The target is a bacteriophage protein from Burkholderia.

Target sequence: MMDVKRSDFDGAVRKLLGAEAYESTVVLPQASIPAQCDAVARAMLLGELVSDDGEAIGIVRLIAQRLMRGVGAHGLISD

Starting antibody Fv, numbered sequentially along each chain: VH: QVQLVQSGAEVKKPGASVKVSCKASGYTFTGYHMHWVRQAPGQGLEWMGYIFLRTGKTKYNEKFRGKATMTSDTSASTAYMELSSLRSDDTAVYYCAREDLQLPGEFYWGQGTTVTVSS VL: DIVMTQSPSTLSASVGDRVTITCKASQDIYWAVAWYQQKPGKAPKLLISDADYLQSGVPSRFSGSGSGTEFTLTISSLQPDDFATYFCQQAFRTRWTFGQGTKLEIK

Predicted starting complex, target first:
């Protein structure tokens, strides 16, 4: 199974939420992977995403869906 | 469960327009894009585009830009797709489909709307 | 676009056979593959999501595997109800693409 690189995941979250929101709210760069996925999902629900980049959304969804199935984050993301 | 119920079959003449509806019902926590997919007789599935129901933002497959117009009515939980300047090769079944970010592996499809364009 | 290439286009098999359908993606899509069954006049029915996650109510003879660029759908012991057309779909990007389909016919 091919892991998602941490830098790709971080870049996707930053792109979708925007640099300012990513760095200022909930200390997102240091937040857990599940917390970052929740932040994106909440922003998506509220119409607050600053980007509609399909690949960035896809990366976050890949991780979020497997987390909801009980797969731990370090089984999904590599450094 | 999320259900997607589409409007009924349409028979149209070339040059006419048709507007297909897709009503979402049931509880959904996520599921932010309504996709439209067509299937011509005997053919595979072809992605046409999506609309984000909350904002009305759209993305189109370039093949269908100018042919398809996707809109929504958030108060009615309904998405629409209008096809203009119909030709016989627009004859197909048109599906709405929705992906839910918060539910594992959930893709929800409408039952399909058959549009027949005959001269 | 991410191109999904299915093989074979047509597969003839008998009840009880083990069948395998393959889908190749033109780029890495990790595990973002869904498999559908479609019978004439019906909407596609989701069988498997996330490459290997079997949907509720789908018989356990259906299984999926793969990651990256190559994915398979397997029916371990073919039943009469399984004769249909099968499609793969990438869900890595919100711009969905589908395989061209595999028609599974009775031999």
């Amino acid at each position: 199974m091919m892991d998602v690189k941490r830098s790709d995941f971080d870049g996707a979250v930053r792109k979708l939420l925007g640099a300012e929101a990513y760095e200022s709210t909930v200390v997102l760069p240091q937040a857990s992977i599940p917390a970052q996925c929740d932040a994106v999902a909440r922003a998506m629900l509220l119409g607050e995403l600053v980007s509609d980049d399909g690949e960035a959304i896809g990366i976050v969804r890949l991780i979020a869906q497997r987390l909801m199935r009980g797969v731990g984050a370090h089984g999904l993301i590599s450094d | 469960q999320v259900q997607l119920v589409q409007s009924g079959a349409e028979v149209k003449k070339p040059g006419a327009s048709v507007k297909v509806s897709c009503k979402a019902s049931g509880y959904t926590f996520t599921g932010y894009h309504m996709h439209w997919v067509r299937q011509a007789p005997g053919q595979g599935l072809e992605w046409m585009g999506y609309i984000f129901l909350r904002t009305g933002k759209t993305k189109y497959n370039e093949k269908f830009r100018g042919k398809a117009t996707m809109t929504s009515d958030t108060s009615a939980s309904t998405a629409y797709m209008e096809l203009s300047s119909l030709r016989s090769d627009d004859t197909a079944v048109y599906y709405c489909a929705r992906e839910d970010l918060q539910l594992p592996g959930e893709f929800y499809w409408g039952q399909g709307t058959t549009v027949t364009v005959s001269s | 676009d991410i191109v999904m290439t299915q093989s074979p286009s047509t597969l003839s098999a008998s009840v009880g056979d083990r069948v395998t359908i393959t889908c190749k993606a033109s780029q890495d899509i990790y595990w973002a593959v869904a498999w559908y069954q479609q019978k004439p006049g019906k909407a596609p029915k989701l069988l498997i999501s996330d490459a290997d996650y079997l949907q509720s109510g789908v018989p356990s003879r259906f299984s999926g595997s793969g990651s990256g660029t190559e994915f398979t759908l397997t029916i371990s012991s073919l039943q009469p109800d399984d004769f249909a057309t099968y499609f793969c779909q990438q869900a890595f990007r919100t711009r969905w693409t589908f395989g061209q389909g595999t028609k599974l016919e009775i031999k």

All structures and binding outcomes here are computed, not measured.

Is binding lost on changing VL aspartate 28 to proline? No, it is predicted to be preserved. Both residues rest against the target's Met2. Nearby, VL Ser67 gains a hydrogen bond to the target's backbone while VL Trp31 loses one, possibly an even trade. The starting design remains the parent, the best design so far and the basis for the next candidate.

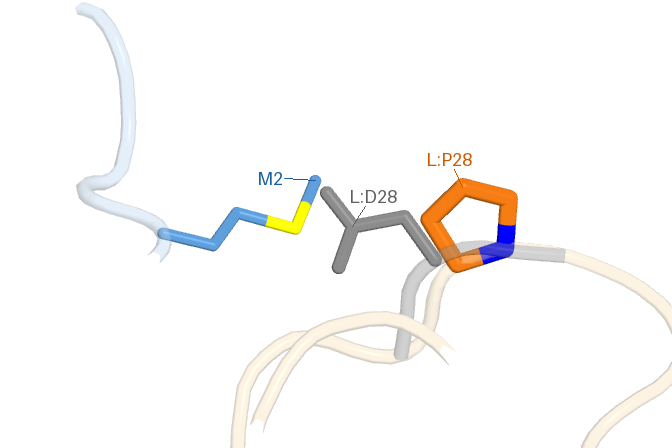
VL aspartate 28 to proline beside target Met2, with the old side chain gray, the new one orange and the target's residues blue. These views use one predicted model apiece and draw its polar contacts as dashes; the discussion ignores those that don't recur across predictions.

Would VH phenylalanine 29 to leucine be expected to raise or lower binding? Raise it, most likely. This CDR-H1 phenylalanine only grazes the target's Leu45, and leucine makes no lasting contact, so the contacts don't explain the gain. This candidate becomes the parent.

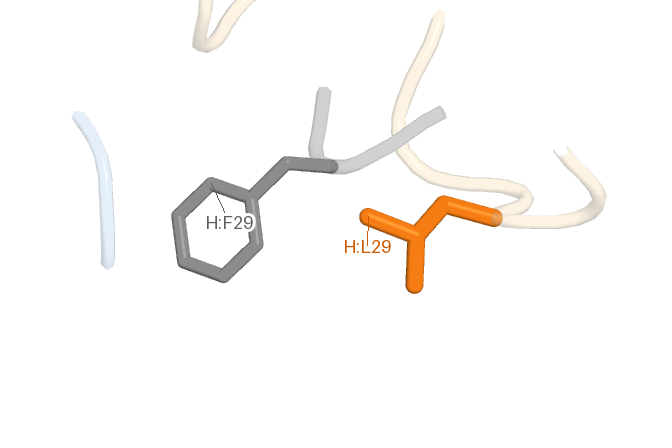
VH phenylalanine 29 to leucine, with the old binder laid onto the new pose and no target residue close enough to draw.

Are VL tryptophan 31 to aspartate and VL alanine 32 to leucine together likely to make the binder stickier? No, likely far less sticky. In the parent's CDR-L1, Trp31 lies against the target's Met2, Leu62, Ile63, Arg66 and Leu76, while Ala32 just brushes Leu62. The candidate cannot be placed reliably on the target, and neither mutation can be blamed alone. Both are dropped.

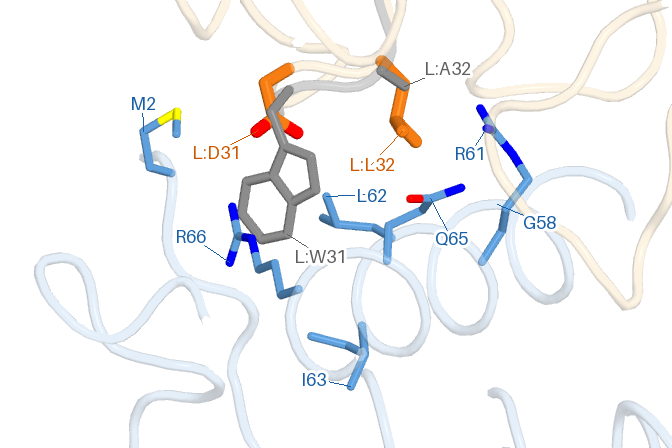
VL tryptophan 31 to aspartate and alanine 32 to leucine, with target residues including Met2, Leu62 and Arg66.

Is it true that VL tyrosine 30 to arginine is expected to weaken binding? Yes, the predicted loss is large, and the parent stays. Tyr30 nestles among the target's Met2, Asp3, Val4 and Leu62, whereas arginine yields no dependable binding arrangement. This mostly nonpolar patch probably suits an aromatic ring better than a flexible, charged side chain.

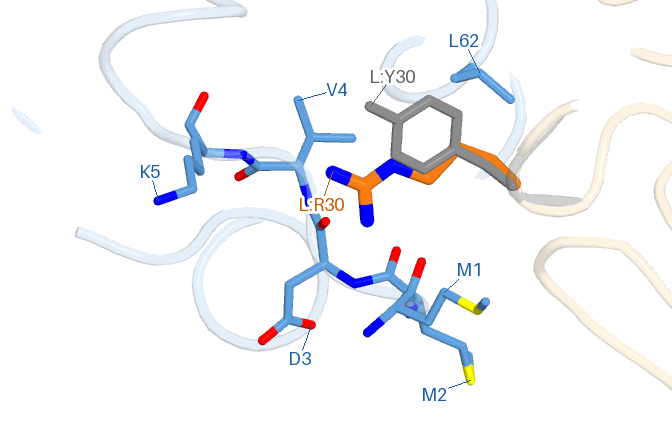
VL tyrosine 30 to arginine, laid onto the parent's pose near target Met2, Asp3, Val4 and Leu62.

Is weaker binding expected from VH glycine 31 to valine? Yes, weaker binding is predicted, so glycine stays. It sits in CDR-H1, just within reach of the target's Leu45, and with valine the antibody's placement becomes uncertain. A branched side chain may crowd this spot or restrict a backbone shape that glycine allows.

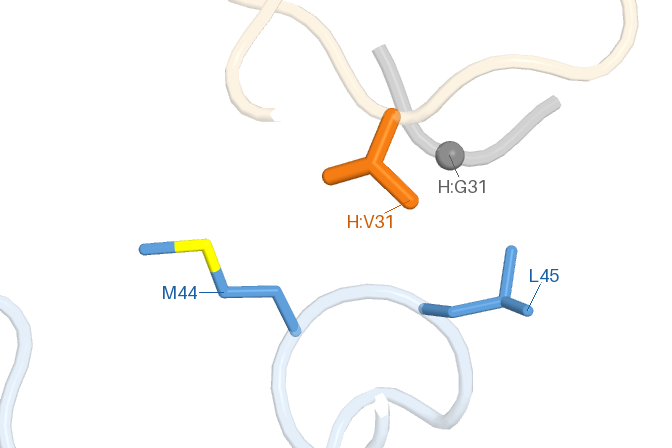
VH glycine 31 to valine beside target Met44 and Leu45.

Does pairing VL tyrosine 30 to aspartate with VL tyrosine 53 to aspartate gain or lose affinity? It is predicted to lose a great deal. The pair removes one ring from the target's Val4 and Leu62 patch and another, in CDR-L2, from its Arg69, and no convincing complex emerges. Lost aromatic packing would fit the arginine result at VL position 30, though the two mutations' effects cannot be separated. Neither is kept.

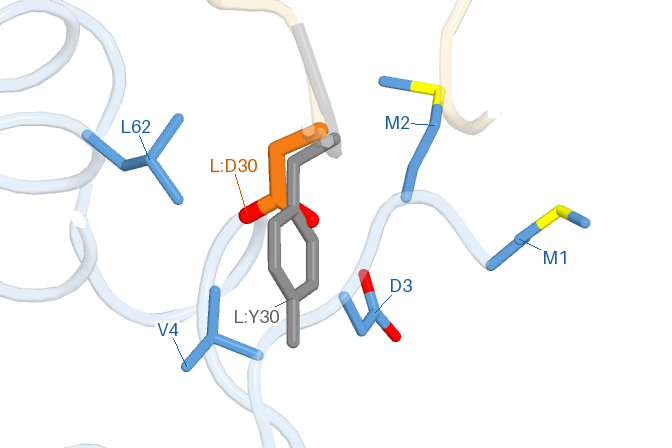
VL tyrosine 30 to aspartate, laid onto the parent's pose near target Met2, Asp3, Val4 and Leu62.

Is binding lost with VL tryptophan 31 to leucine? Yes, predicted binding declines sharply, and the parent stands. Tryptophan spreads across the surface around the target's Leu62 and Arg66 and donates a hydrogen bond to the Leu62 backbone. The candidate has no trustworthy pose, but leucine presumably gives up that reach and that bond without offering anything in return.

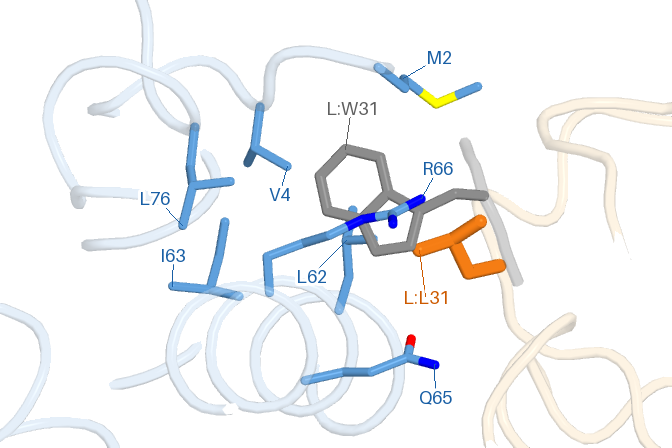
VL tryptophan 31 to leucine among target residues including Leu62, Ile63, Arg66 and Leu76.

Should VH proline 104 to threonine raise or lower binding? Neither, as predicted binding is about the same. This CDR-H3 proline meets the target's Ala64, Gln65 and Met68, and threonine retains only Met68. Small shifts may compensate, as VH Leu101 moves from the target's Met44 to Leu45 and VH Leu103 takes over Met44. Proline stays.

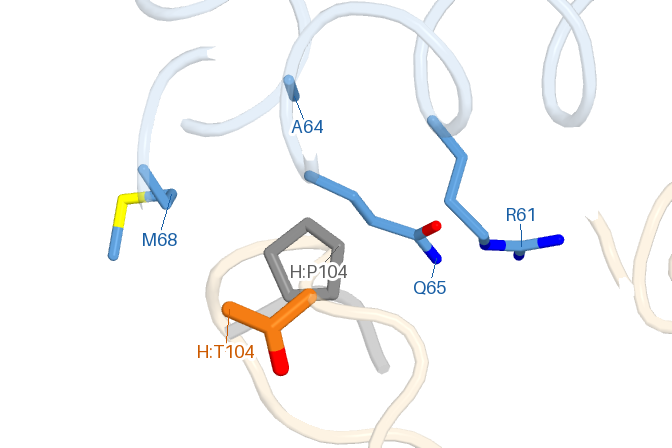
VH proline 104 to threonine near target Arg61, Ala64, Gln65 and Met68.

Is VL alanine 32 to isoleucine likely to make the binder stickier? No, it is predicted to be much less sticky. Alanine sits at the edge of contact with the target's Leu62, and isoleucine leaves the complex poorly defined. There may be no room for extra bulk, which would also fit the earlier candidate carrying leucine here. Alanine is retained.

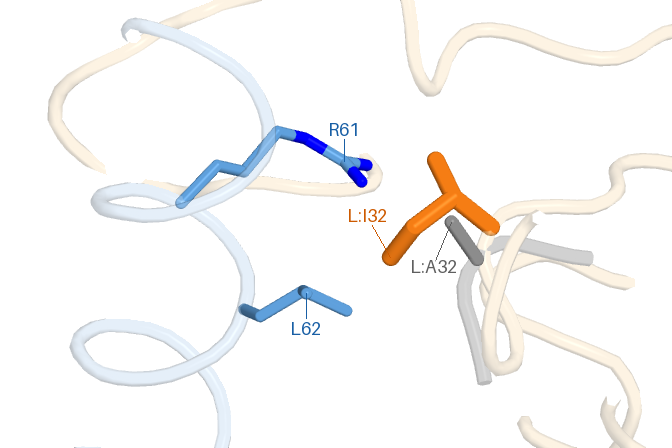
VL alanine 32 to isoleucine beside target Arg61 and Leu62.

Is it true that the candidate with VH glycine 31 to leucine is expected to bind more poorly than the parent? Yes, far more poorly in the prediction, so it is set aside. Glycine's light touch on the target's Leu45 again gives way to an uncertain placement. Leucine fares worse than the smaller valine, suggesting that space is limited.

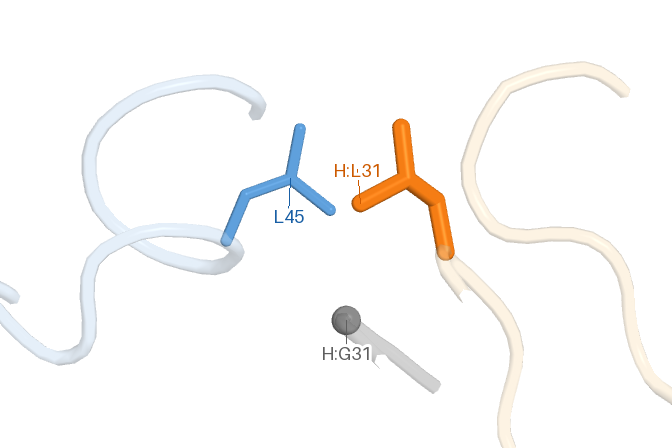
VH glycine 31 to leucine beside target Leu45.

Is weaker binding expected from VH glutamine 102 to phenylalanine together with VL tryptophan 31 to glutamate? No, better binding is predicted. In CDR-H3, Gln102 only skims the target's Ala41, Leu45 and Met68, whereas Phe102 settles against its helical residues Ala41, Val60, Arg61 and Ala64. VL Glu31 covers less surface than tryptophan, but it touches the target's Met1 and Leu62 and forms a salt bridge with Arg66, which leucine could not do. The new ring, the charge pair or both may be responsible. Both mutations enter the parent.

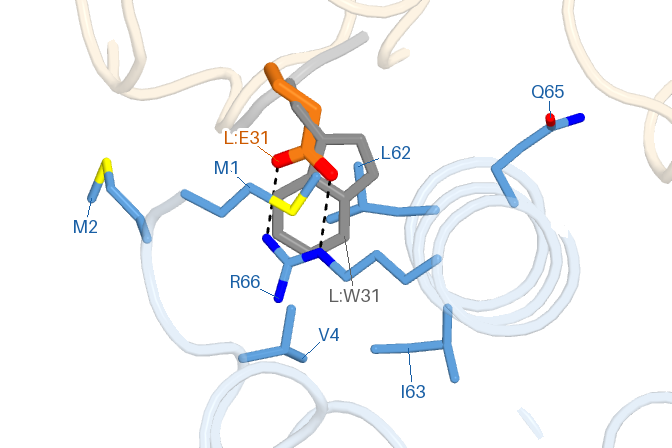
VL tryptophan 31 to glutamate among target residues including Met1, Leu62 and Arg66.

Does combining VH glutamate 99 to tryptophan with VH phenylalanine 102 to tyrosine gain or lose affinity? Neither, since computed affinity is roughly conserved. Trp99 leans on the target's Arg61 but forfeits glutamate's salt bridge to it. Tyr102 keeps a ring against the target's Ala41 and Ala64, reaches Cys37 and Met68, and hydrogen bonds to Asp38. Gains and losses may cancel, and the parent is unchanged.

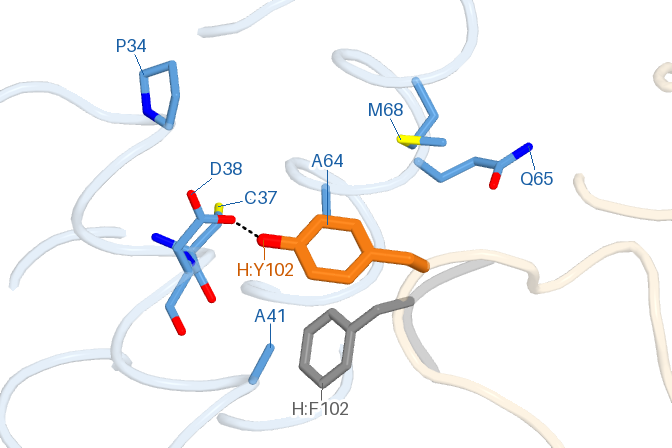
VH phenylalanine 102 to tyrosine among target residues including Cys37, Asp38, Ala41, Ala64 and Met68.

Is binding lost with VH threonine 55 to serine? No, it is expected to hold about steady. This CDR-H2 threonine scarcely reaches the target's Gly47 and serine has no consistent contact, so the missing methyl group probably matters little. The parent keeps threonine.

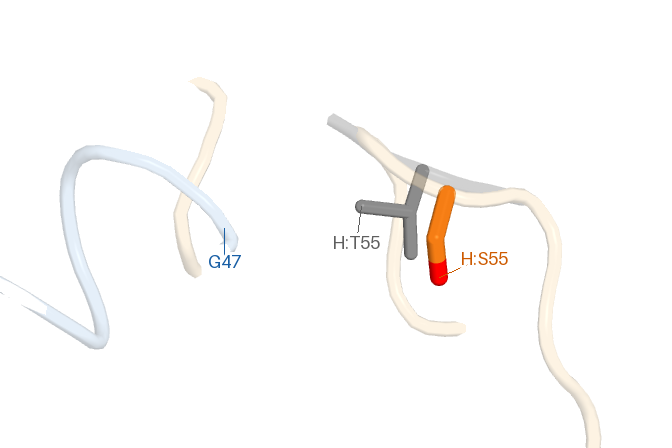
VH threonine 55 to serine near target Gly47.

Would VL arginine 93 to aspartate be expected to raise or lower binding? Raise it, most likely, and by a wide margin. Both residues lie against the target's Gly54 and Glu55, but this CDR-L3 mutation replaces a salt bridge to Glu55 with two neighboring negative charges, so the local chemistry doesn't explain the gain. Adjustments elsewhere might contribute: VH Lys57, Lys59 and Glu99 gain packing against the target's Gly47, Asp52 and Arg61, respectively, although VL Asp52 loses its salt bridge to the target's Arg69. This candidate becomes the parent.

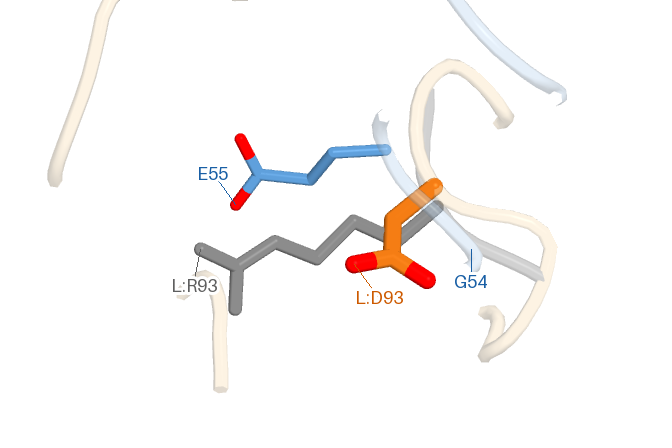
VL arginine 93 to aspartate beside target Gly54 and Glu55.

Are VH aspartate 100 to asparagine and VL aspartate 28 to tyrosine together likely to make the binder stickier? No, likely less sticky. VH position 100 trades a faint contact with the target's Arg61 for one with Gln65, while VL Tyr28 reaches the target's Met2, which the parent's aspartate does not steadily touch. Elsewhere, some contacts form, but VH Lys57, Glu99 and Leu101 each lose some packing. Those losses may outweigh the gains, though neither mutation can be singled out. Both are discarded.

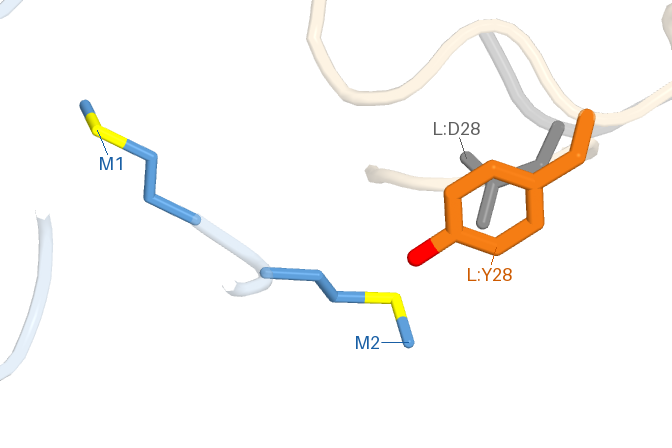
VL aspartate 28 to tyrosine beside target Met1 and Met2.

The best design overall carries VH phenylalanine 29 to leucine, VH glutamine 102 to phenylalanine, VL tryptophan 31 to glutamate and VL arginine 93 to aspartate. It is predicted to bind far better than the start, with a confidently modelled interface.

Its sequence: VH: QVQLVQSGAEVKKPGASVKVSCKASGYTLTGYHMHWVRQAPGQGLEWMGYIFLRTGKTKYNEKFRGKATMTSDTSASTAYMELSSLRSDDTAVYYCAREDLFLPGEFYWGQGTTVTVSS VL: DIVMTQSPSTLSASVGDRVTITCKASQDIYEAVAWYQQKPGKAPKLLISDADYLQSGVPSRFSGSGSGTEFTLTISSLQPDDFATYFCQQAFDTRWTFGQGTKLEIK

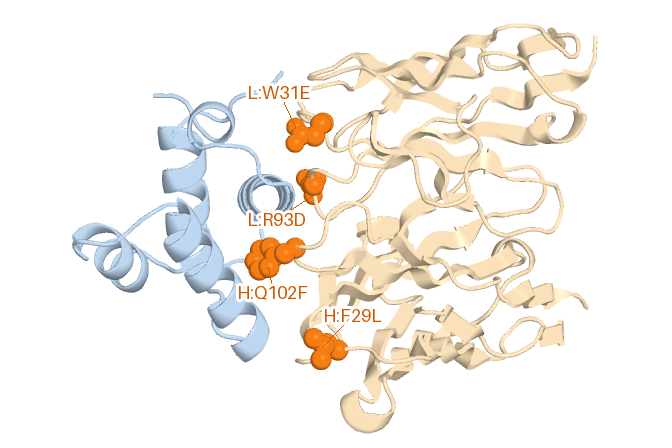
The final complex, with the target pale blue, the binder pale orange and side chains that differ from the start as orange spheres.

So what does this target want from a binder? The predictions favor nonpolar packing on its helices, with acidic partners for its arginines. VL Tyr30 covers the target's Val4 and Leu62, VL Phe92 its Gly58 and Ile59, and VH Phe52 and Leu101 its Met44. An aromatic ring at VH position 102 fits against the target's Ala41 and Ala64. VH Glu99, VL Glu31 and VL Asp50 pair with the target's Arg61, Arg66 and Arg69, respectively, although Glu31 is supported only in combination with VH Phe102.

The predictions also favor leucine at VH position 29 and aspartate at VL position 93, for reasons the contacts leave open. They argue against replacing the VL Tyr30 ring with a charge, putting leucine at VL position 31, or adding bulk at VH Gly31 and VL Ala32.